The target was an AtuA-like ferredoxin-fold domain-containing protein from Brevibacterium.

Target sequence: MTTKSEQAVTVDDLATVRTGDKGDTLILGVVARDGVDFSGLSRAITEEAVADHFGLPVSRVKRSLLSGLNAMSFELKGMLGSGVTGVSHLDGHGKTLSYHLLTMQVTH

Starting nanobody, numbered sequentially along the chain: EVQLVESGGGVVQPGGSLRLSCAASGFTISDYYLYWYRQAAGIERELIASILTPGSIYYVDSVKGRFTISRDNSENTMYLQMNSLRAEDTGLYYCTALEYPRSDGPEEGKEYWGQGTLVTVSS

Predicted starting complex, target first:
Amino acid sequence: MTTKSEQAVTVDDLATVRTGDKGDTLILGVVARDGVDFSGLSRAITEEAVADHFGLPVSRVKRSLLSGLNAMSFELKGMLGSGVTGVSHLDGHGKTLSYHLLTMQVTH
Amino acid sequence: EVQLVESGGGVVQPGGSLRLSCAASGFTISDYYLYWYRQAAGIERELIASILTPGSIYYVDSVKGRFTISRDNSENTMYLQMNSLRAEDTGLYYCTALEYPRSDGPEEGKEYWGQGTLVTVSS
């Protein structure tokens, strides 16, 4: 890996991501991998960074820190919307978005 | 009148290449998350590739390194370049677009699907 200012480690290099939902809200759980400094991770994976990565207004992104578990969660409001009438793809869309979070580049 | 129209499907030999196009009308693709799904006979549709509005791209493992998703906002068109095609890539390929919410409020995204284009890989 390079150390250029815009060359980044991906979220996948630093953490695991799990998905959940609550109504129209996608939930992304981020757990630091062994040996990763959680303070550094939490400074890198911010509400603003996640909002920018997904092209969302930051007001739709809410982070909760679970520092004792080396984890954080993000609520992405409204992501699981009107496609619900098609029903069969709700979990697919949520899972796809967790994969996209893993590809997010962060400066660490 | 919103429409997604796939094209570029056809019959190819294993190892061959195809380029699929997904032309959008009635909306601007730059404001949408864009996906390719495929459906083989007797199987549920599966995601194969996606590109988010900011440019993040995802591929399932089975197509990584062989397929390339891209979009051209000026042509309002998404593409899927498919190289090194295999028999298991045979199927009906759909493009789809998801409008994500851009503002505060109770608004939710809208989902649009094309009708599909058939890709057949056979010797």
């Amino acid at each position: 890996m390079t150390t250029k200012s815009e060359q980044a480690v991906t979220v996948d290099d630093l953490a695991t991501v799990r998905t959940g939902d609550k109504g129209d809200t996608l939930i992304l759980g981020v757990v630091a991998r062994d040996g990763v400094d959680f303070s550094g991770l939490s400074r890198a994976i911010t509400e603003e960074a996640v909002a920018d990565h997904f092209g969302l207004p930051v007001s739709r992104v809410k982070r909760s820190l679970l520092s004792g578990l080396n984890a954080m969660s993000f609520e992405l409001k409204g992501m699981l919307g009107s496609g619900v009438t098609g029903v069969s793809h709700l979990d697919g869309h949520g899972k796809t978005l967790s994969y996209h979070l893993l590809t997010m580049q962060v400066t660490h | 009148e919103v429409q997604l129209v796939e094209s570029g499907g056809g019959v190819v030999q294993p190892g061959g290449s195809l380029r699929l196009s997904c032309a959008a009308s009635g909306f601007t693709i730059s404001d949408y998350y864009l996906y390719w799904y495929r459906q083989a006979a007797g199987i549920e549709r599966e995601l194969i590739a996606s590109i988010l509005t900011p440019g993040s791209i995802y591929y399932v493992d089975s197509v990584k390194g062989r397929f390339t998703i891209s979009r051209d906002n000026s042509e309002n068109t998404m593409y899927l370049q498919m190289n090194s095609l295999r028999a298991e890539d045979t199927g009906l390929y759909y493009c789809t677009a998801l409008e994500y919410p851009r503002s505060d409020g109770p608004e939710e995204g809208k989902e649009y699907w094309g009708q599909g284009t058939l890709v057949t890989v056979s010797s």

Every structure and effect described here came from computational prediction rather than measurement.

Changing Pro101 to Met and Ser103 to Met in the binder's CDR3 gave a poorer predicted binder than the starting design, which remained the current lead. Pro101 had rested against the target's Arg60 and Gly78, while the backbone of Ser103 hydrogen-bonded to that arginine. The mutant could not be placed reliably. Proline restrains a backbone, so its removal may have loosened the loop.

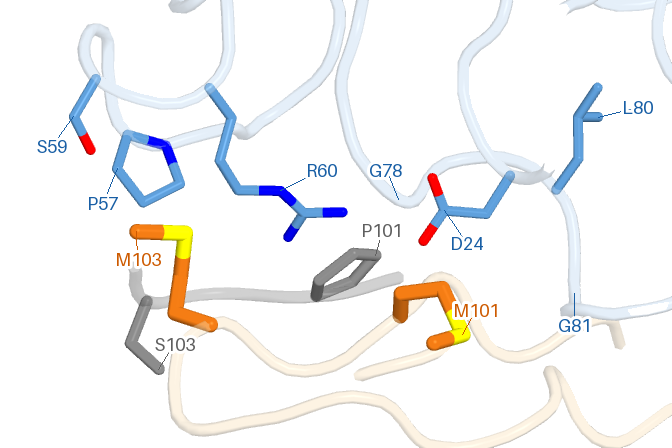
Pro101 to Met and Ser103 to Met near target Arg60 and Gly78, with old side chains gray, new ones orange and target residues blue. Dashes in these pictures mark polar contacts in a single prediction; only those that persist from model to model count as bonds in the text.

In CDR2, Ile57 to Leu with Tyr58 to Val was computed to be strongly unfavorable. Ile57 had only grazed the target, whereas Tyr58 lay against target Tyr99 and His100. No dependable binding geometry emerged, plausibly because valine is too short to cover those rings.

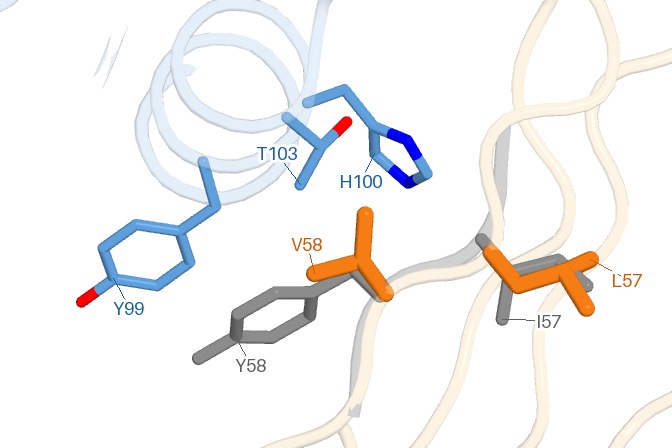
Ile57 to Leu and Tyr58 to Val, overlaid on the lead's pose near target Tyr99 and His100.

The CDR3 mutant combining Glu108 to Ser and Glu111 to Leu was predicted to bind far worse. The glutamates had touched target Gly81 and His93, respectively. Neither formed a salt bridge and the mutant's position was uncertain, so the contacts left the size of the loss unexplained.

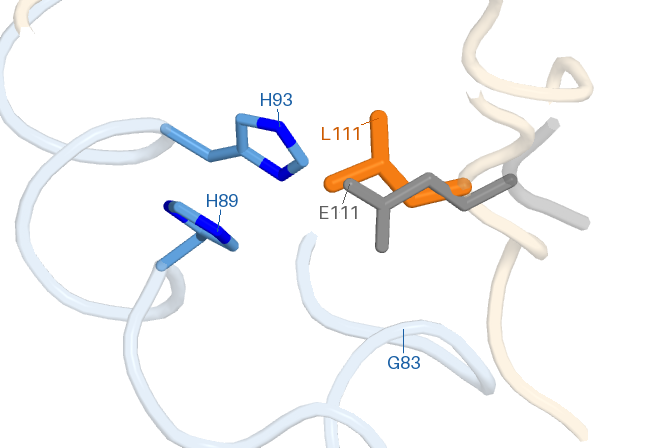
Glu111 to Leu, overlaid near target His89 and His93.

Tyr100 to Arg with Glu111 to Phe, also in CDR3, was predicted to boost binding, and this mutant became the current lead. Tyr100 had leaned on target Gly55 and Leu56; arginine, a long hydrogen-bond donor, kept the glycine contact and bonded to its backbone. Phe111 gave up target His93 and only brushed His89. Elsewhere, binder Thr53 gained a bond to the backbone of target His53 and contact with Phe54, while binder Tyr33 and Tyr35 lost some packing. The new hydrogen bonds may have outweighed those losses.

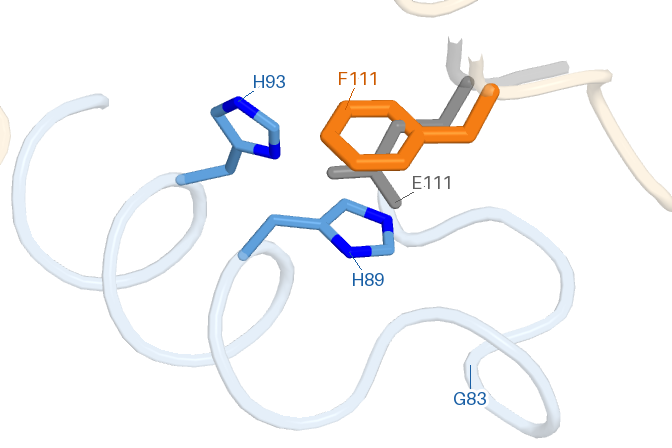
Glu111 to Phe near target His89 and His93.

Ser50 to Trp in CDR2 and Arg102 to Glu in CDR3 were together predicted to be highly deleterious. Ser50 had hydrogen-bonded to target His100, and the backbone of Arg102 to target Arg60. The mutant had no well-defined placement. Added bulk at a small polar site, the charge reversal, or both could have been responsible.

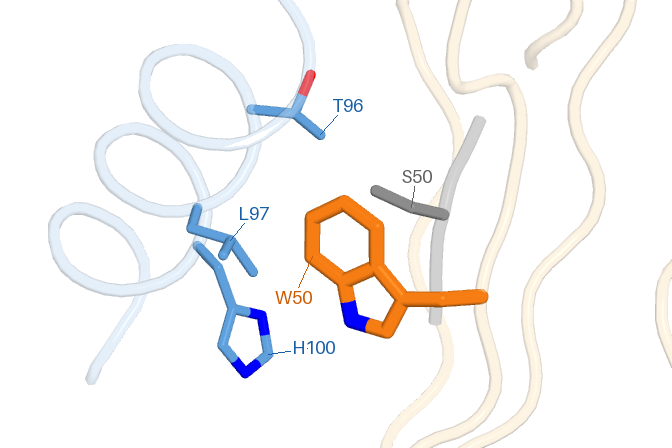
Ser50 to Trp beside target Thr96, Leu97 and His100.

A much poorer predicted binder resulted from Ser56 to Met, Ser103 to Leu and Gly109 to His. In CDR2, Ser56 had hydrogen-bonded to target His53 and His100. In CDR3, Ser103 had touched target Pro57, and Gly109 had no lasting partner. The new complex was too uncertain to interpret, but methionine lacks the hydroxyl that suited the histidine pair.

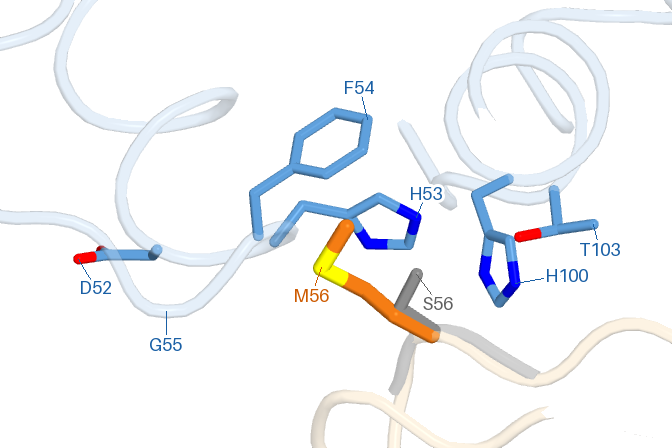
Ser56 to Met, overlaid near target His53 and His100.

Ser56 to Asp with Tyr58 to Arg was predicted to diminish binding sharply. These CDR2 changes put charges where serine had bridged the target's histidines and tyrosine had covered its Thr96, Tyr99 and His100. No reliable arrangement was found, perhaps because charged groups are costly to draw out of water against this surface.

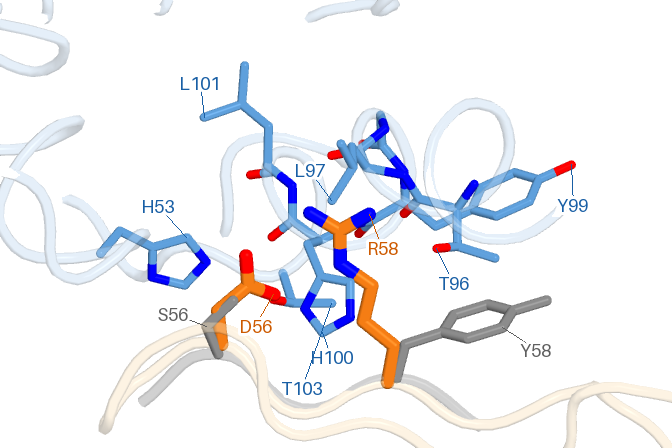
Ser56 to Asp and Tyr58 to Arg, overlaid near target His53, Tyr99 and His100.

The combination of Tyr33 to His, Ser56 to Thr and Ser103 to Asn was computed to be very unfavorable. Tyr33 in CDR1 had bonded to the backbone of target Phe54 and rested on Met79. Histidine has a shorter reach, and threonine's extra methyl group could have crowded the histidines around binder position 56. Without a trustworthy pose, neither explanation could be separated from the change beside target Pro57.

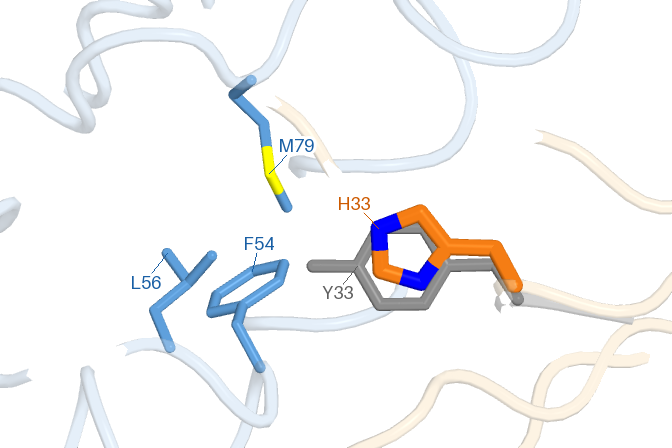
Tyr33 to His, overlaid near target Phe54 and Met79.

With Tyr35 to Arg, Thr53 to Asp and Ser56 to Thr, the nanobody was predicted to bind much worse. Tyr35 in CDR1 had lain against target His93, and Thr53 in CDR2 had bonded to the backbone of target His53 while touching Phe54. The mutant found no clear position. Aspartate normally cannot donate a side-chain hydrogen bond as threonine does, which may have contributed.

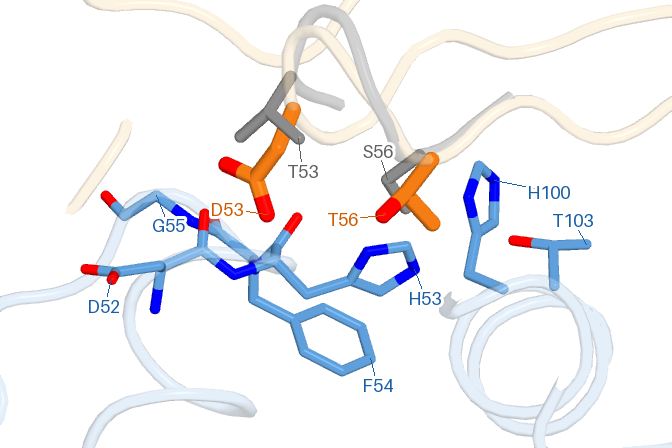
Thr53 to Asp and Ser56 to Thr, overlaid near target His53, Phe54 and His100.

Ser56 to Thr, Leu98 to Lys and Arg100 to Glu were jointly predicted to be severely deleterious. In CDR3, Leu98 had skimmed target His93, and Arg100 had bonded to the backbone of target Gly55, a donor role glutamate could not fill. The binding mode was unresolved. Every mutant containing Thr56 fared badly, but each carried other changes too.

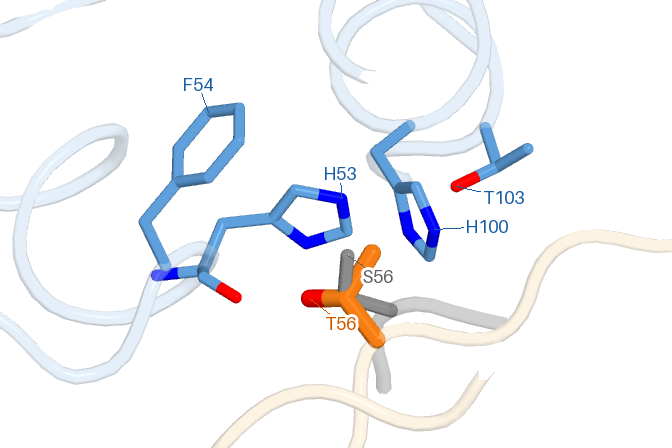
Ser56 to Thr, overlaid near target His53 and His100.

Changing Ile51 to His and Leu52 to Gln in CDR2 produced a far poorer predicted binder. Ile51 had made little contact, but Leu52 had nestled against target Phe54 and His100. The mutant lacked a credible pose. Polar glutamine may have suited those rings less well, and losing isoleucine could have disturbed the nanobody's own packing.

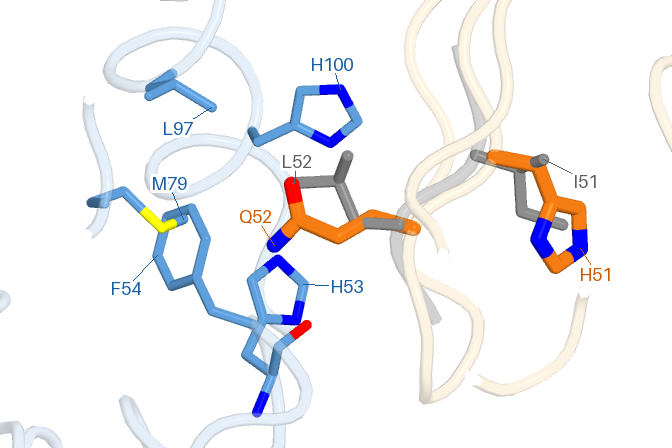
Ile51 to His and Leu52 to Gln, overlaid near target Phe54 and His100.

Leu52 to Phe with Tyr58 to Arg was predicted to diminish binding greatly. Both original side chains had pressed against target His100, and their replacements could not be located with confidence. Phenylalanine preserved hydrophobicity but may have been too large, while arginine removed the aromatic ring beside target Tyr99.

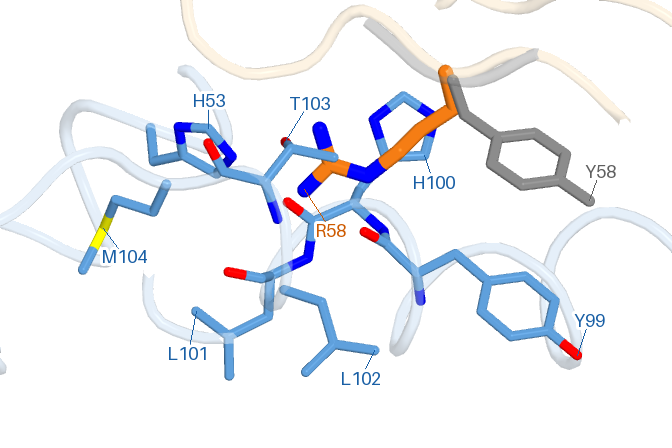
Tyr58 to Arg, overlaid near target Tyr99 and His100.

Gly55 to Arg in CDR2 with Asp104 to Glu in CDR3 was predicted to be beneficial, and both changes entered the current lead. Like the glycine, Arg55 only brushed target His53 and Thr103, adding a glancing contact with Gln105. Neither acid at binder position 104 had a steady partner. The contacts did not explain the gain.

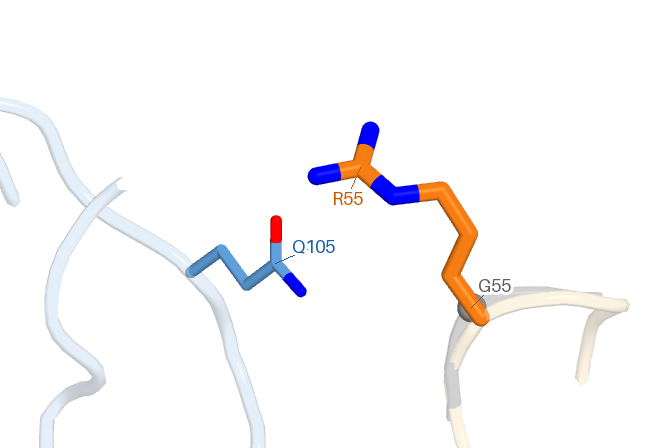
Gly55 to Arg near target Gln105.

The mutant carrying Tyr58 to Val and Gly105 to Asp was predicted to bind far worse than this lead. Tyr58 had spanned target Thr96, Tyr99 and His100, while Gly105 in CDR3 lightly touched target Arg60. No convincing complex formed in the model. Lost aromatic coverage was again a plausible cause, although the loop may also have needed glycine's flexibility.

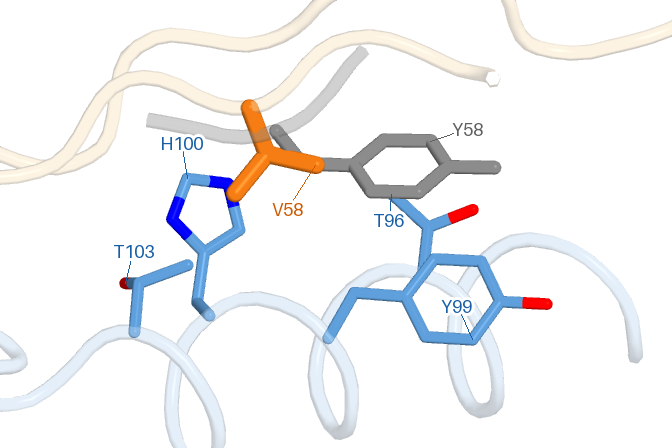
Tyr58 to Val beside target Thr96, Tyr99 and His100.

Thr53 to Val and Ile57 to Phe in CDR2, with Thr96 to Ser in CDR3, were computed to be strongly unfavorable. Valine resembles threonine without the hydroxyl; it touched target His53 but lost the bond to its backbone and the contact with Phe54. Binder Ser56 also let go of that histidine. The other changed positions had been peripheral, which suggested that the disrupted hydrogen bonds mattered, though CDR3 contacts shifted as well.

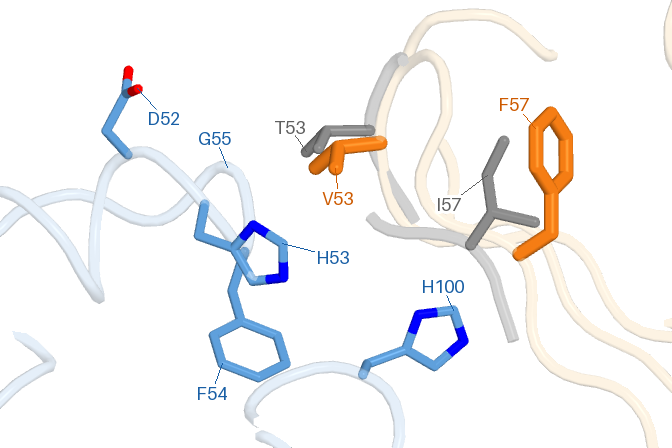
Thr53 to Val and Ile57 to Phe near target His53, Phe54 and His100.

Tyr33 to Phe with Ser50 to Trp made a poorer predicted binder. Phe33 rested against target Gly55, Leu56 and Met79 but no longer bonded to the Phe54 backbone. Trp50 exchanged a hydrogen bond to target His100 for packing against Thr96, Leu97 and His100. Binder Thr53 lost its hold too, while Tyr37 and Ser56 found new hydrogen bonds. The added contacts apparently did not make up for the original polar arrangement.

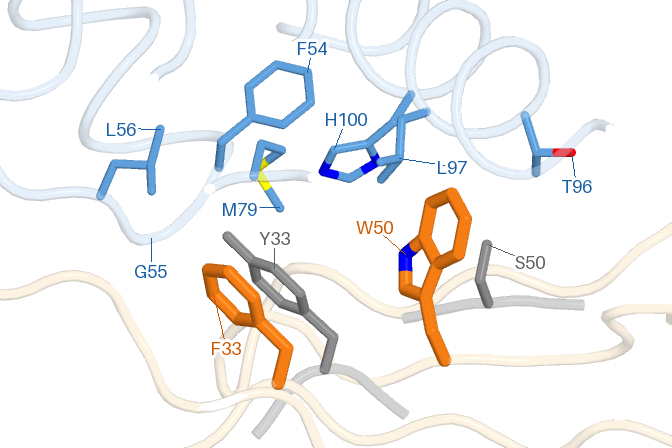
Tyr33 to Phe and Ser50 to Trp near target Phe54, Met79 and His100.

Together, Arg55 to Asn, Gly109 to Asn and Phe111 to Leu were computed to be favorable and were carried into the current lead. Asn55 stayed at the margin of the interface. Asn109 replaced glycine's backbone bond to target Thr85 with a bond to the backbone of Gly78. Leu111 lay against target Gly86 and Leu90, where phenylalanine had met Val87 and Leu90. The backbone of binder Gly105 also bonded to target Arg60, and binder Glu107 no longer sat near the like-charged target Asp24. A better-seated CDR3 may have explained the gain.

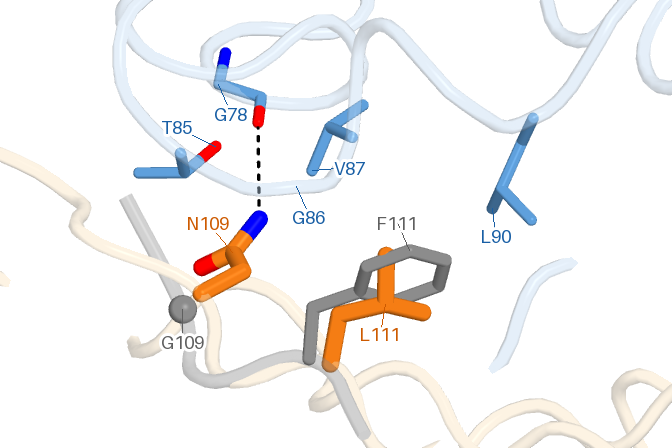
Phe111 to Leu and Gly109 to Asn near target Gly78, Gly86 and Leu90.

Tyr58 to His, Pro101 to Tyr and Glu104 to Tyr were predicted to diminish binding. His58 retained the contacts with target Tyr99 and His100. Tyr101 kept most of proline's partners but traded target Met79 for Pro57, and Tyr104 found none. Binder Arg102 gained a salt bridge to target Asp24 and a backbone bond to Gly78, while binder Ser103 and Gly105 lost contacts with target Pro57 and Arg60, respectively. The rearranged loop may have fitted less well despite its new bonds.

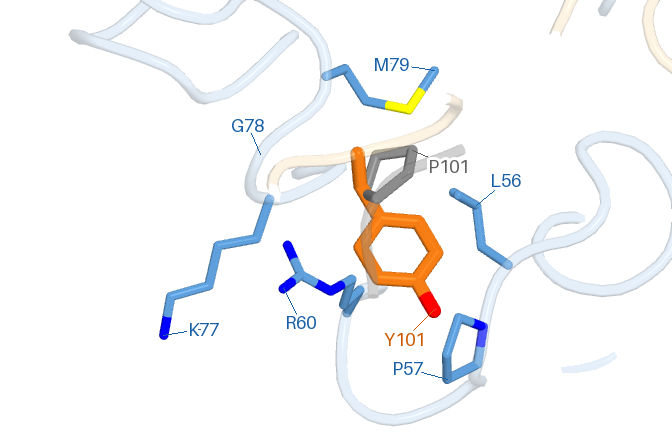
Pro101 to Tyr near target Pro57, Arg60 and Met79.

Pro101 to Glu with Leu111 to Arg was predicted to be highly deleterious. Proline had sat among target Leu56, Arg60, Gly78 and Met79, and leucine against Gly86 and Leu90. The mutant had no dependable placement, possibly because both changes brought charge into largely nonpolar contacts.

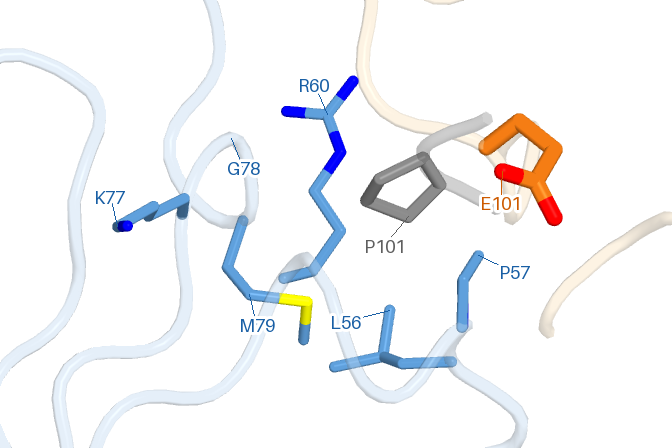
Pro101 to Glu, overlaid near target Leu56, Arg60 and Met79.

The highest-ranked design differed from the start by Gly55 to Asn, Tyr100 to Arg, Asp104 to Glu, Gly109 to Asn and Glu111 to Leu. It was a far better predicted binder than the start, with a moderately confident modelled interface.

Final sequence: EVQLVESGGGVVQPGGSLRLSCAASGFTISDYYLYWYRQAAGIERELIASILTPNSIYYVDSVKGRFTISRDNSENTMYLQMNSLRAEDTGLYYCTALERPRSEGPEENKLYWGQGTLVTVSS

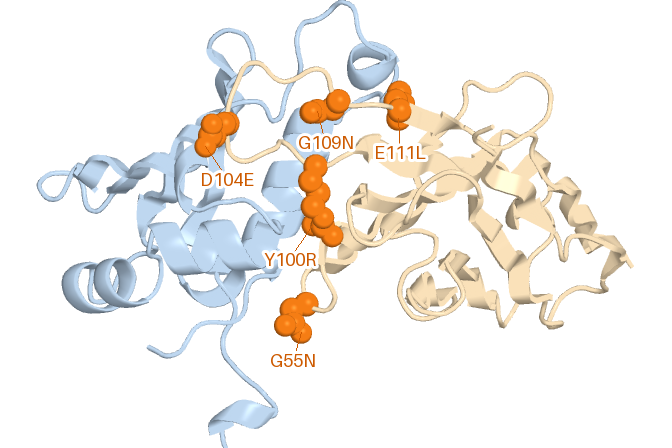
The whole final complex, with the target pale blue, the binder pale orange and side chains that differ from the start as orange spheres.

The predictions favored a binder that met the target's His53, Phe54, Tyr99 and His100 with both hydroxyl groups and close packing. On the binder, that meant tyrosine at 33, small hydrogen-bonding residues at 50, 53 and 56, leucine at 52 and an aromatic ring, preferably tyrosine, at 58.

In CDR3, they favored Pro101 against target Leu56 and Met79, and a loop that engaged target Arg60 through the backbones of Arg102 and Gly105 and a salt bridge from Glu107. Polar Asn109 reached target Gly78, while binder Leu98 and Leu111 joined Tyr35, Tyr37 and Trp113 around target Leu90. Binder positions 55 and 104 made little contact and appeared more tolerant.

Because changes always came in groups, these preferences for single positions remained inferences. Overall, the predictions argued against removing the hydrogen-bonding hydroxyls, enlarging the serines at 50 and 56, replacing Pro101, or putting charge on the binder's aromatic and aliphatic packing sites.